# Reading a nanobody interface on a Fido domain protein

The target is a Fido domain-containing protein from *Anoxybacillus vitaminiphilus*, and the sequence used may be one domain of it. Its binding site combines strands, part of a helix and the adjoining loop.

Target sequence: MLDHLLRFLHPLRDGNCRPFLLFERMEYISKQLKAKIIIDIDVGYSENEGYTIRKFMLDEDEQFENRYKQAALIICKELFQKLPEKIEFYSLLNGTCRVVTIAEQDYKQALQTMSWKNSFFLKQKFLVV

Starting binder, a 121-residue nanobody: QVQLVESGGGLVQAGGSLRLSCAASGFTGRIISVRWYRQAPGKEREWVAAIVIPLDSTYYADSVKGRFTISRDNAKNTVYLQMNSLKPEDTAVYYCNVRNRPPTGIVLDYWGQGTQVTVSA

Predicted complex (target, then binder):
């Protein structure tokens, strides 16, 4: 576990990879969703003309990954104007990485899904750590 | 105390140029983006351009691509909007917006008072 964490945090020297976020909690009030969204972005890095966000997890959790993706796409679009190219989910127990490539349809899906949830529960708070 | 002051608006003939300024002071924490919006009478406010500070990247609405340029002077804490090839449909009040993440708390939007741009035919 510690060895995997150290390996994932050690920056690569490739000239195109520039970290701009490290272990930052983002809190955002979405007027469109009438909800407060809270996520932790463990690493944000830019490369070429895009960027990637990274989330560390203890173990693989597909339900959390889907929930995280939905919230992250909304926050990232609002804060950074552009969607991330991908989201990287790192399992610290296994030392594995699952890469989710982001398309514009994923953002539309996230908006629809979170709007549907909020229509049944007024003034929602989406805590996705 | 946070302050945003827009300047550089005025009257210009079609085809002309103006340079808007947004001077920012009193911010703590991290500025995430500086954005320009505009609002013509009787219309909704629309986004024009953005500079995203952590990514060092610029973005433009389709209606202004190739004519407008957003830039930053880090030494003066000032963001500029260079507007070239102006058209009568560019006539609006132009607003500067700053998205700021304070050291603790929620990402907040700050708005300037606006500067009038009028483009005559």

Numbering runs sequentially along each chain and follows no antibody scheme. All structures and binding effects here are computed predictions, and none has been measured.

The target's strands contribute F20, L21, E24 to Y28, S46 and Y51, its helix E78, L79 and F80, and its loop Q81 and K82. The nanobody meets them mainly with its loops CDR1, CDR2 and CDR3. Every swap is in the binder, and each mutant is made from and compared with the working design, the best one so far.

## I32Y/L55R/Y59R/V107L

Binder I32 rests on target L79 and F80, L55 on target F20, Y51 and F80, and Y59 on target Q81 and K82. Binder V107 touches target L79 and pairs backbones with E27. For these swaps, predicted binding is far lower. No reliable complex emerges, so no single swap can be blamed, and the starting design stays.

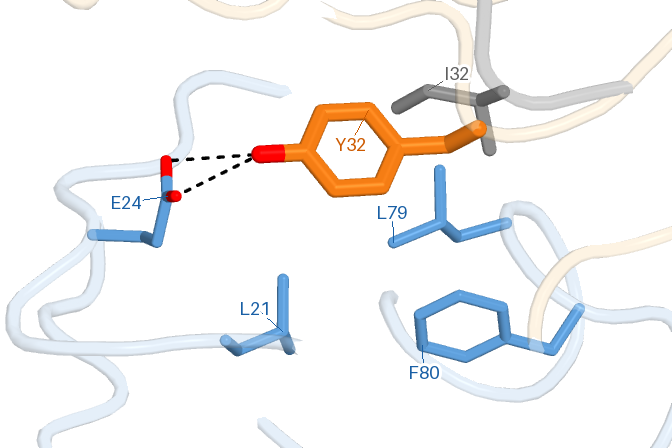
I32Y near target L21, E24, L79 and F80, with the old side chain gray, the new one orange and target residues blue. Only one of the repeated predictions is pictured each time, with dashes for its possible hydrogen bonds; some don't hold up in repeat predictions, and the text doesn't count them.

## R99Y

In CDR3, R99 forms a salt bridge with target E78 and hydrogen bonds to its backbone. Incorporating R99Y is predicted to boost affinity, and this becomes the working design. The tyrosine hydrogen bonds to target E78 and lies against Y28, E78 and L79. Binder S33 gains a bond to target L79's backbone, while binder R30 loses one to target F20. Covering nonpolar surface here seems worth more than pairing charges.

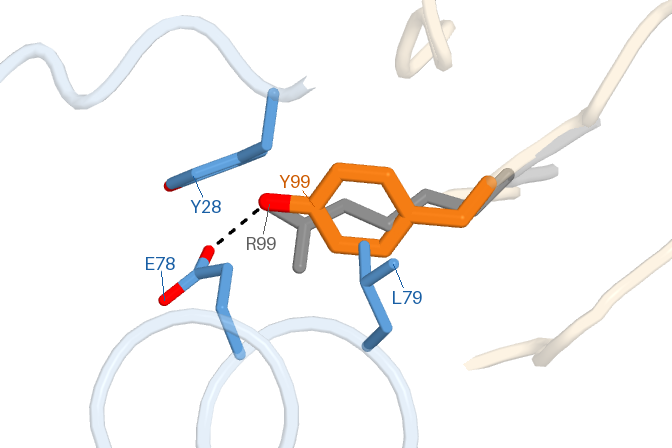
R99Y with target Y28, E78 and L79.

## V52Y/P54E/L55Y/V107Y

In CDR2, V52 touches target F80, while P54 and L55 meet target R18 and F20. Binder V107 sits against target L79. When these swaps are modeled, the complex is greatly destabilized, and they are dropped. The binder cannot be placed reliably, perhaps because added bulk and charge disrupt a close nonpolar fit.

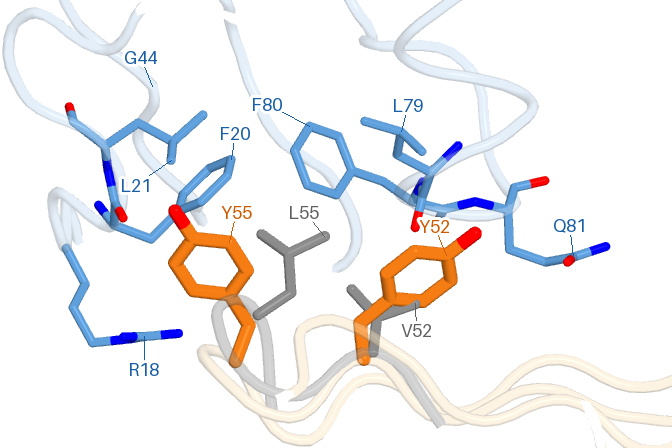
L55Y and V52Y laid onto the earlier pose, near target R18, F20 and F80.

## P54L

Binder P54 touches target F20, and its backbone hydrogen bonds to target R18. The predicted effect of P54L on binding is about neutral, so proline stays. Leucine reaches target F20, L21 and F80 but gives up the R18 bond, plausibly an even trade.

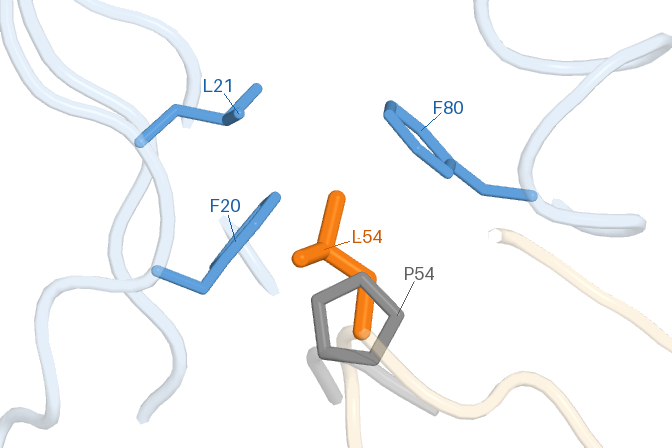
P54L with target F20, L21 and F80.

## L55Y

Binder L55 nestles against target F20 and Y51, with its backbone bonded to target R18. For L55Y, computed binding is much lower, and leucine stays. Tyrosine meets target P19 and F20 without the Y51 or R18 contacts, and binder Y59 leaves target Q81. The ring probably cannot fit where leucine does.

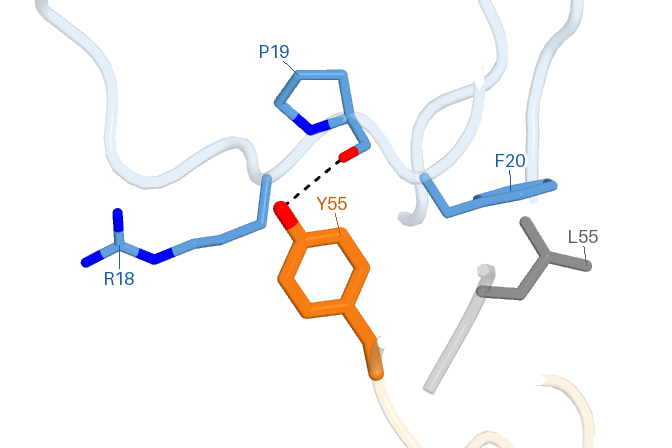
L55Y with target R18, P19 and F20, the old binder laid onto the new pose.

## D109S

In CDR3, D109 forms a salt bridge with target K31. Incorporating D109S is expected to reduce affinity, so aspartate is kept. Serine finds no lasting partner. Binder L55 also loses target R18 and binder Y99 loses target Y28, although binder R35 gains a bond to target L79. The cost may reflect both the missing charge pair and these shifts.

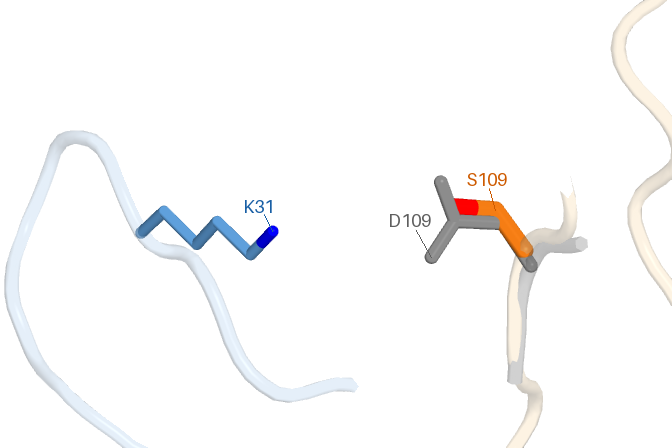
D109S with target K31.

## I32F

In CDR1, I32 lies against target L79 and F80. When I32F is modeled, the complex is destabilized, and isoleucine stays. The ring keeps those partners and adds target M26, but binder L55 and I106 lose target R18 and K36, respectively. A larger residue may gain locally while displacing other loops.

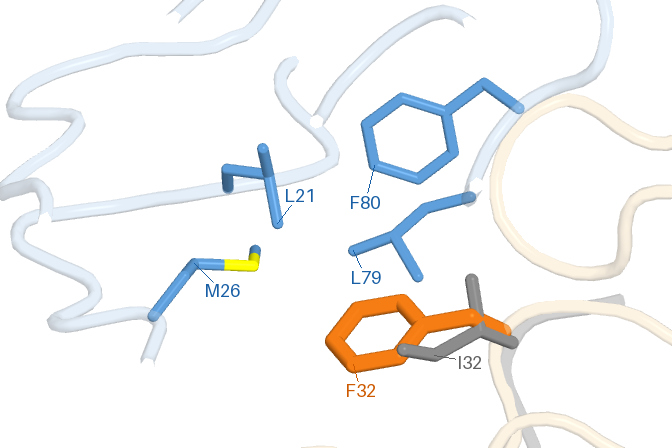
I32F with target L21, M26, L79 and F80.

## V107P

Binder V107 touches target L79 and shares a backbone hydrogen bond with target E27. The predicted effect of V107P is strongly negative, and it is discarded. No dependable binding geometry results. Proline lacks an amide hydrogen and restricts the chain, which likely prevents the backbone pairing.

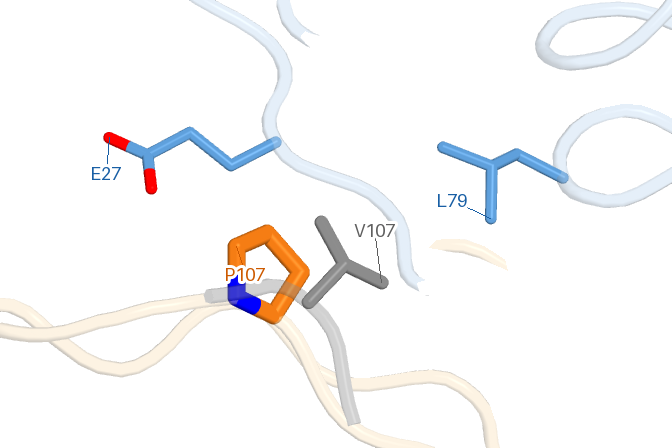
V107P laid onto the earlier pose, beside target E27 and L79.

## V107I

The same valine, beside target E27 and L79, now gains one carbon. For V107I, predicted binding is higher, and the swap joins R99Y in the working design. Isoleucine preserves valine's contacts and also reaches target M26. It apparently fills spare space while retaining the branch at the beta carbon that suits an extended backbone.

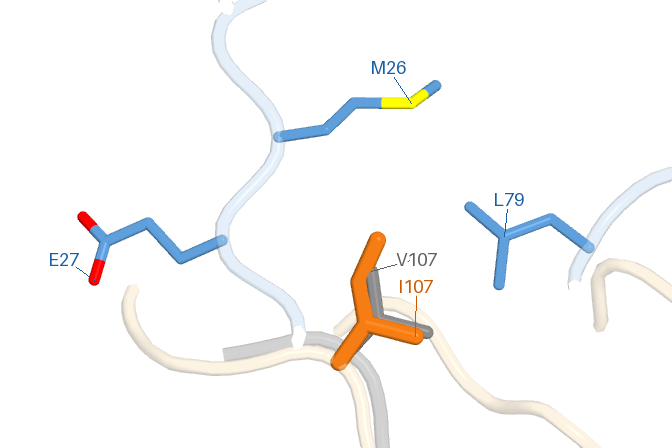
V107I with target M26, E27 and L79.

## G105K

In CDR3, G105 only grazes target E27. Incorporating G105K is predicted to reduce affinity sharply, so glycine stays. Lysine merely brushes target R25 and E27, while binder R101 and I106 lose their packing against target M26 and K36, respectively. The loop may need glycine's flexibility or small size.

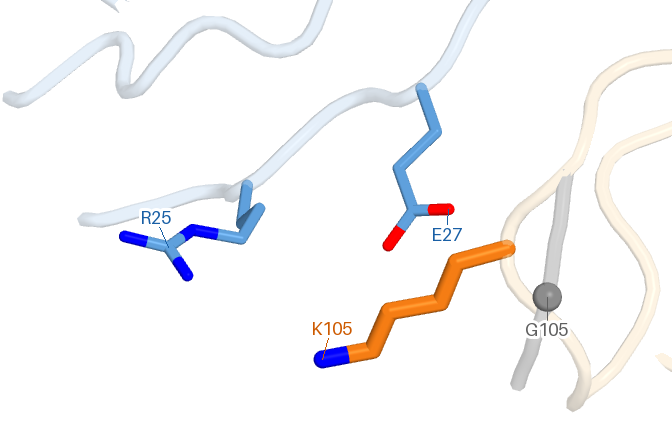
G105K with target R25 and E27.

## R101L

In CDR3, R101 forms a salt bridge with target E24, bonds to the backbone of R25 and touches M26. When R101L is modeled, the complex is essentially as stable as before, and the swap is not adopted. Leucine keeps only the M26 contact. Among other shifts, binder G105 gains a backbone bond with target E27, which may help offset the lost polar contacts.

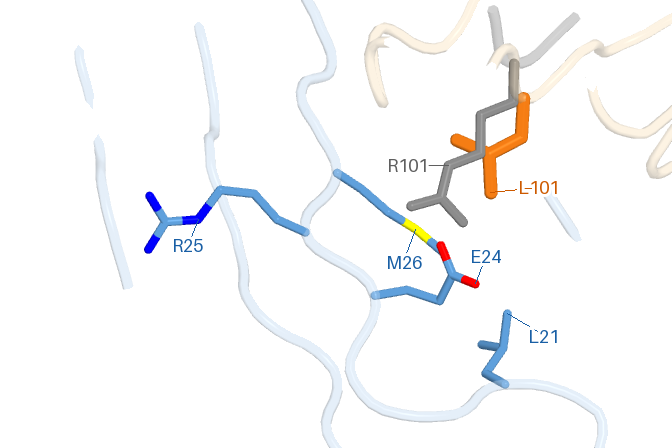
R101L with target L21, E24, R25 and M26.

## S33I

In CDR1, S33 hydrogen bonds to the backbone of target L79. The computed effect of S33I is strongly negative, and serine stays. There is no trustworthy complex to inspect, but isoleucine removes the hydroxyl and probably crowds the target's helix.

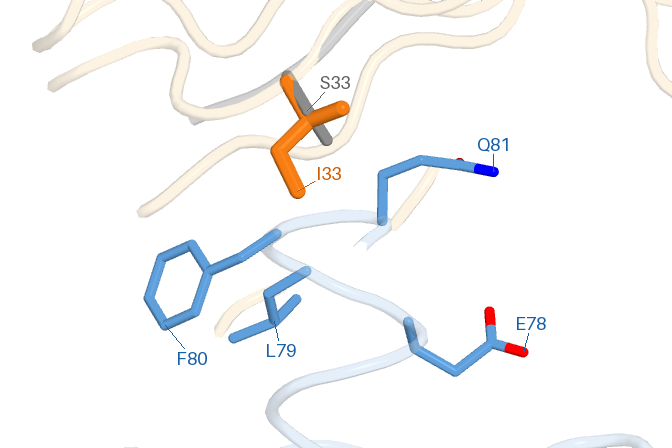
S33I laid onto the earlier pose, near target E78, L79, F80 and Q81.

## I32V/S33T/L55E/R101F

Binder I32 and S33 both meet target L79, L55 covers target F20 and Y51, and R101 spans target E24 to M26. For this mutant, predicted binding is far lower, and nothing carries forward. Its placement is uncertain. Putting glutamate against aromatic rings is one possible cause, but that swap is not isolated.

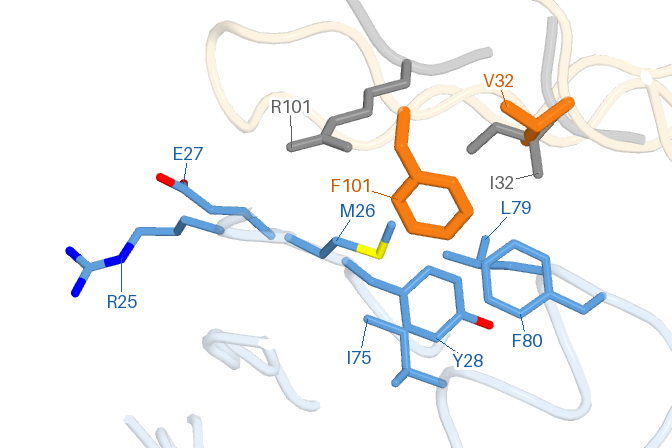
R101F and I32V laid onto the earlier pose, near target R25, M26, L79 and F80.

## I107L

Binder I107 contacts target M26 and L79 and pairs with the backbone of E27. Incorporating I107L is expected to reduce affinity greatly, so isoleucine stays. Leucine retains only L79. Binder I32 loses its own contact with target L79, and binder R45 approaches the like charge of target K31. Since these side chains are isomers, the position of the branch is probably what matters.

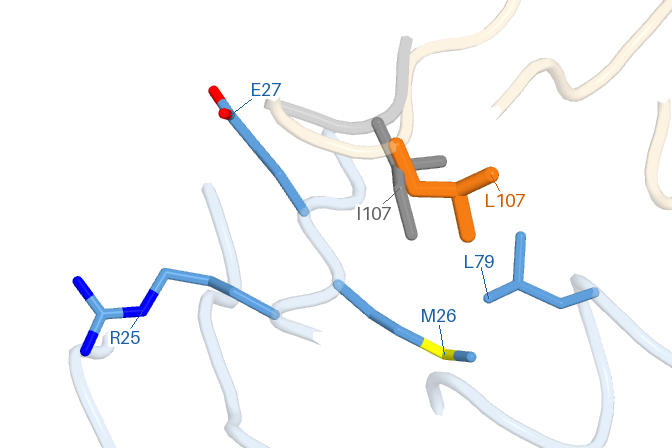
I107L with target R25, M26, E27 and L79, the old binder laid onto the new pose.

## Y99L/R101H/P102L/L108K

Binder Y99 touches target Y28, E78 and L79, and R101 spans target E24 to M26. Binder P102 and L108 have no persistent target partners. When these swaps are modeled, the complex is stabilized, and all four enter the working design.

Binder L99 touches target L79, while H101 keeps arginine's packing and backbone bond without the salt bridge. Binder G105 now pairs with target E27, I107 reaches target Y28, and R30 bonds to target F20, though binder S33 and R35 lose hydrogen bonds. CDR3 may sit better along the target strand, but the credit belongs to the set.

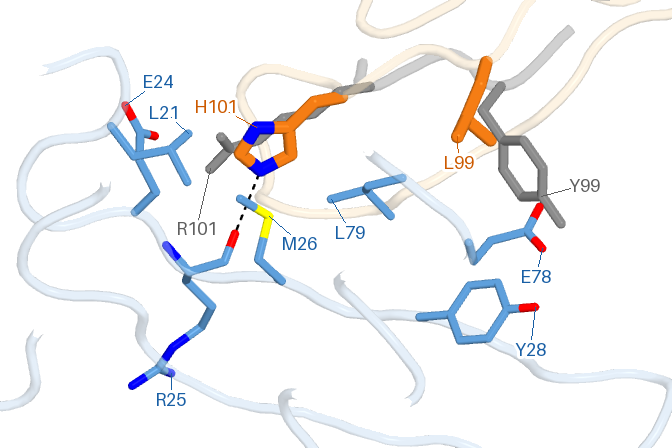
R101H and Y99L with target E24, R25, M26, Y28, E78 and L79.

## H101L/L102P/I107V/D109S

Binder H101 spans target E24 to M26, and I107 meets target M26 to Y28 and L79. Binder L102 and D109 have no stable target contact in this design. The predicted effect of these swaps is negative, and they are dropped. Binder L101 loses target E24 and R25, and V107 loses target M26. The latter loss fits the earlier preference for isoleucine, although any swap could contribute.

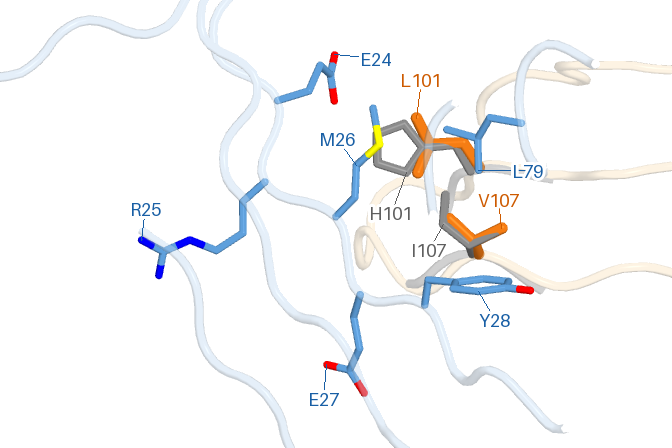
I107V and H101L with target E24 to Y28 and L79.

## I32L/P54R/L99R/I107L

Binder I32, L99 and I107 surround target L79, while binder P54 touches target F20. For this mutant, computed binding is far lower, and the working design stands. No convincing arrangement of the complex appears. I107L, damaging alone earlier, is a plausible contributor.

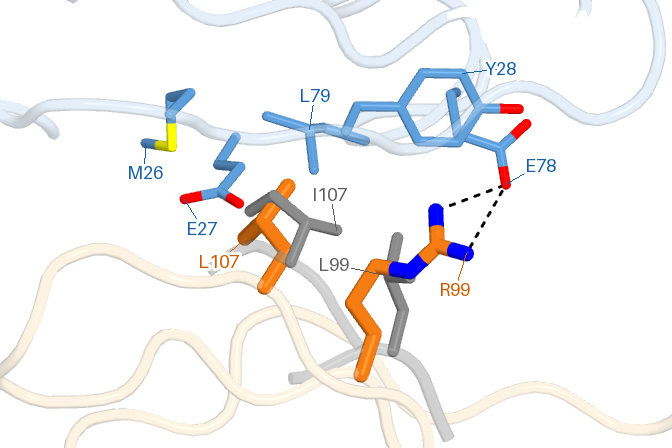
I107L and L99R laid onto the earlier pose, near target M26, E27, Y28, E78 and L79.

## L99R/H101R/I107V/D109S

Binder L99 touches target L79, H101 and I107 line the target strand from E24 to Y28, and binder D109 has no steady partner. Incorporating these swaps is predicted to reduce affinity greatly, and none is kept. The arginines restore salt bridges to target E78 and E24, while valine loses target M26. Those bridges may not repay the cost of stripping water from charged groups, though the swaps cannot be separated here.

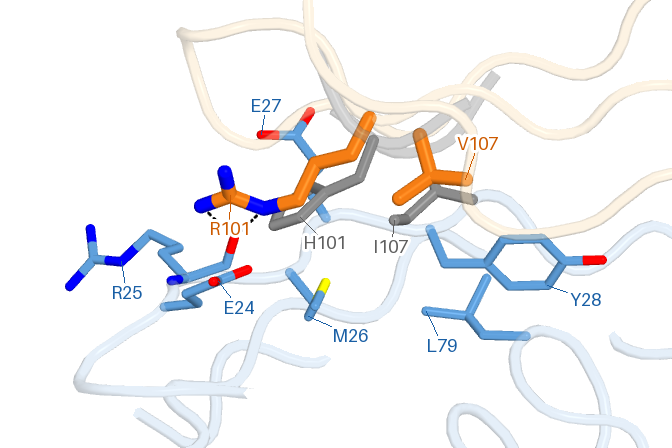
I107V and H101R with target E24 to Y28 and L79.

## What this target wants from a binder

The best design carries R99L/R101H/P102L/V107I/L108K. It is predicted to bind far better than the start, with a confidently modeled interface.

Final sequence: QVQLVESGGGLVQAGGSLRLSCAASGFTGRIISVRWYRQAPGKEREWVAAIVIPLDSTYYADSVKGRFTISRDNAKNTVYLQMNSLKPEDTAVYYCNVLNHLPTGIIKDYWGQGTQVTVSA

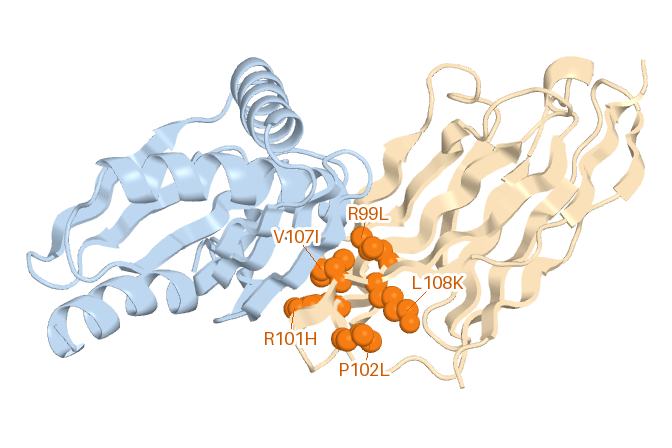
The whole final complex, with the target pale blue, the binder pale orange and side chains that differ from the start as orange spheres.

The predictions favor closely fitted nonpolar side chains around target L79, F80, M26 and F20, together with backbone pairing to target E27. Among the residues tried in the binder, that means isoleucine at 107 and 32, leucine at 55 and glycine at 105. Binder V52 covers target F80, while binder W47, A50 and Y59 meet target Q81.

Binder position 99 does better with tyrosine than arginine, and leucine serves there in the best combination. Position 101 is more tolerant, with histidine in the final design, and 54 accepts proline or leucine. Aspartate at 109 is worth keeping, although its salt bridge does not persist.

The predictions disfavor aromatic rings at binder positions 32 and 55, isoleucine at 33, lysine at 105, and proline or leucine at 107. On this surface, shape and backbone fit appear to be better guides than added salt bridges.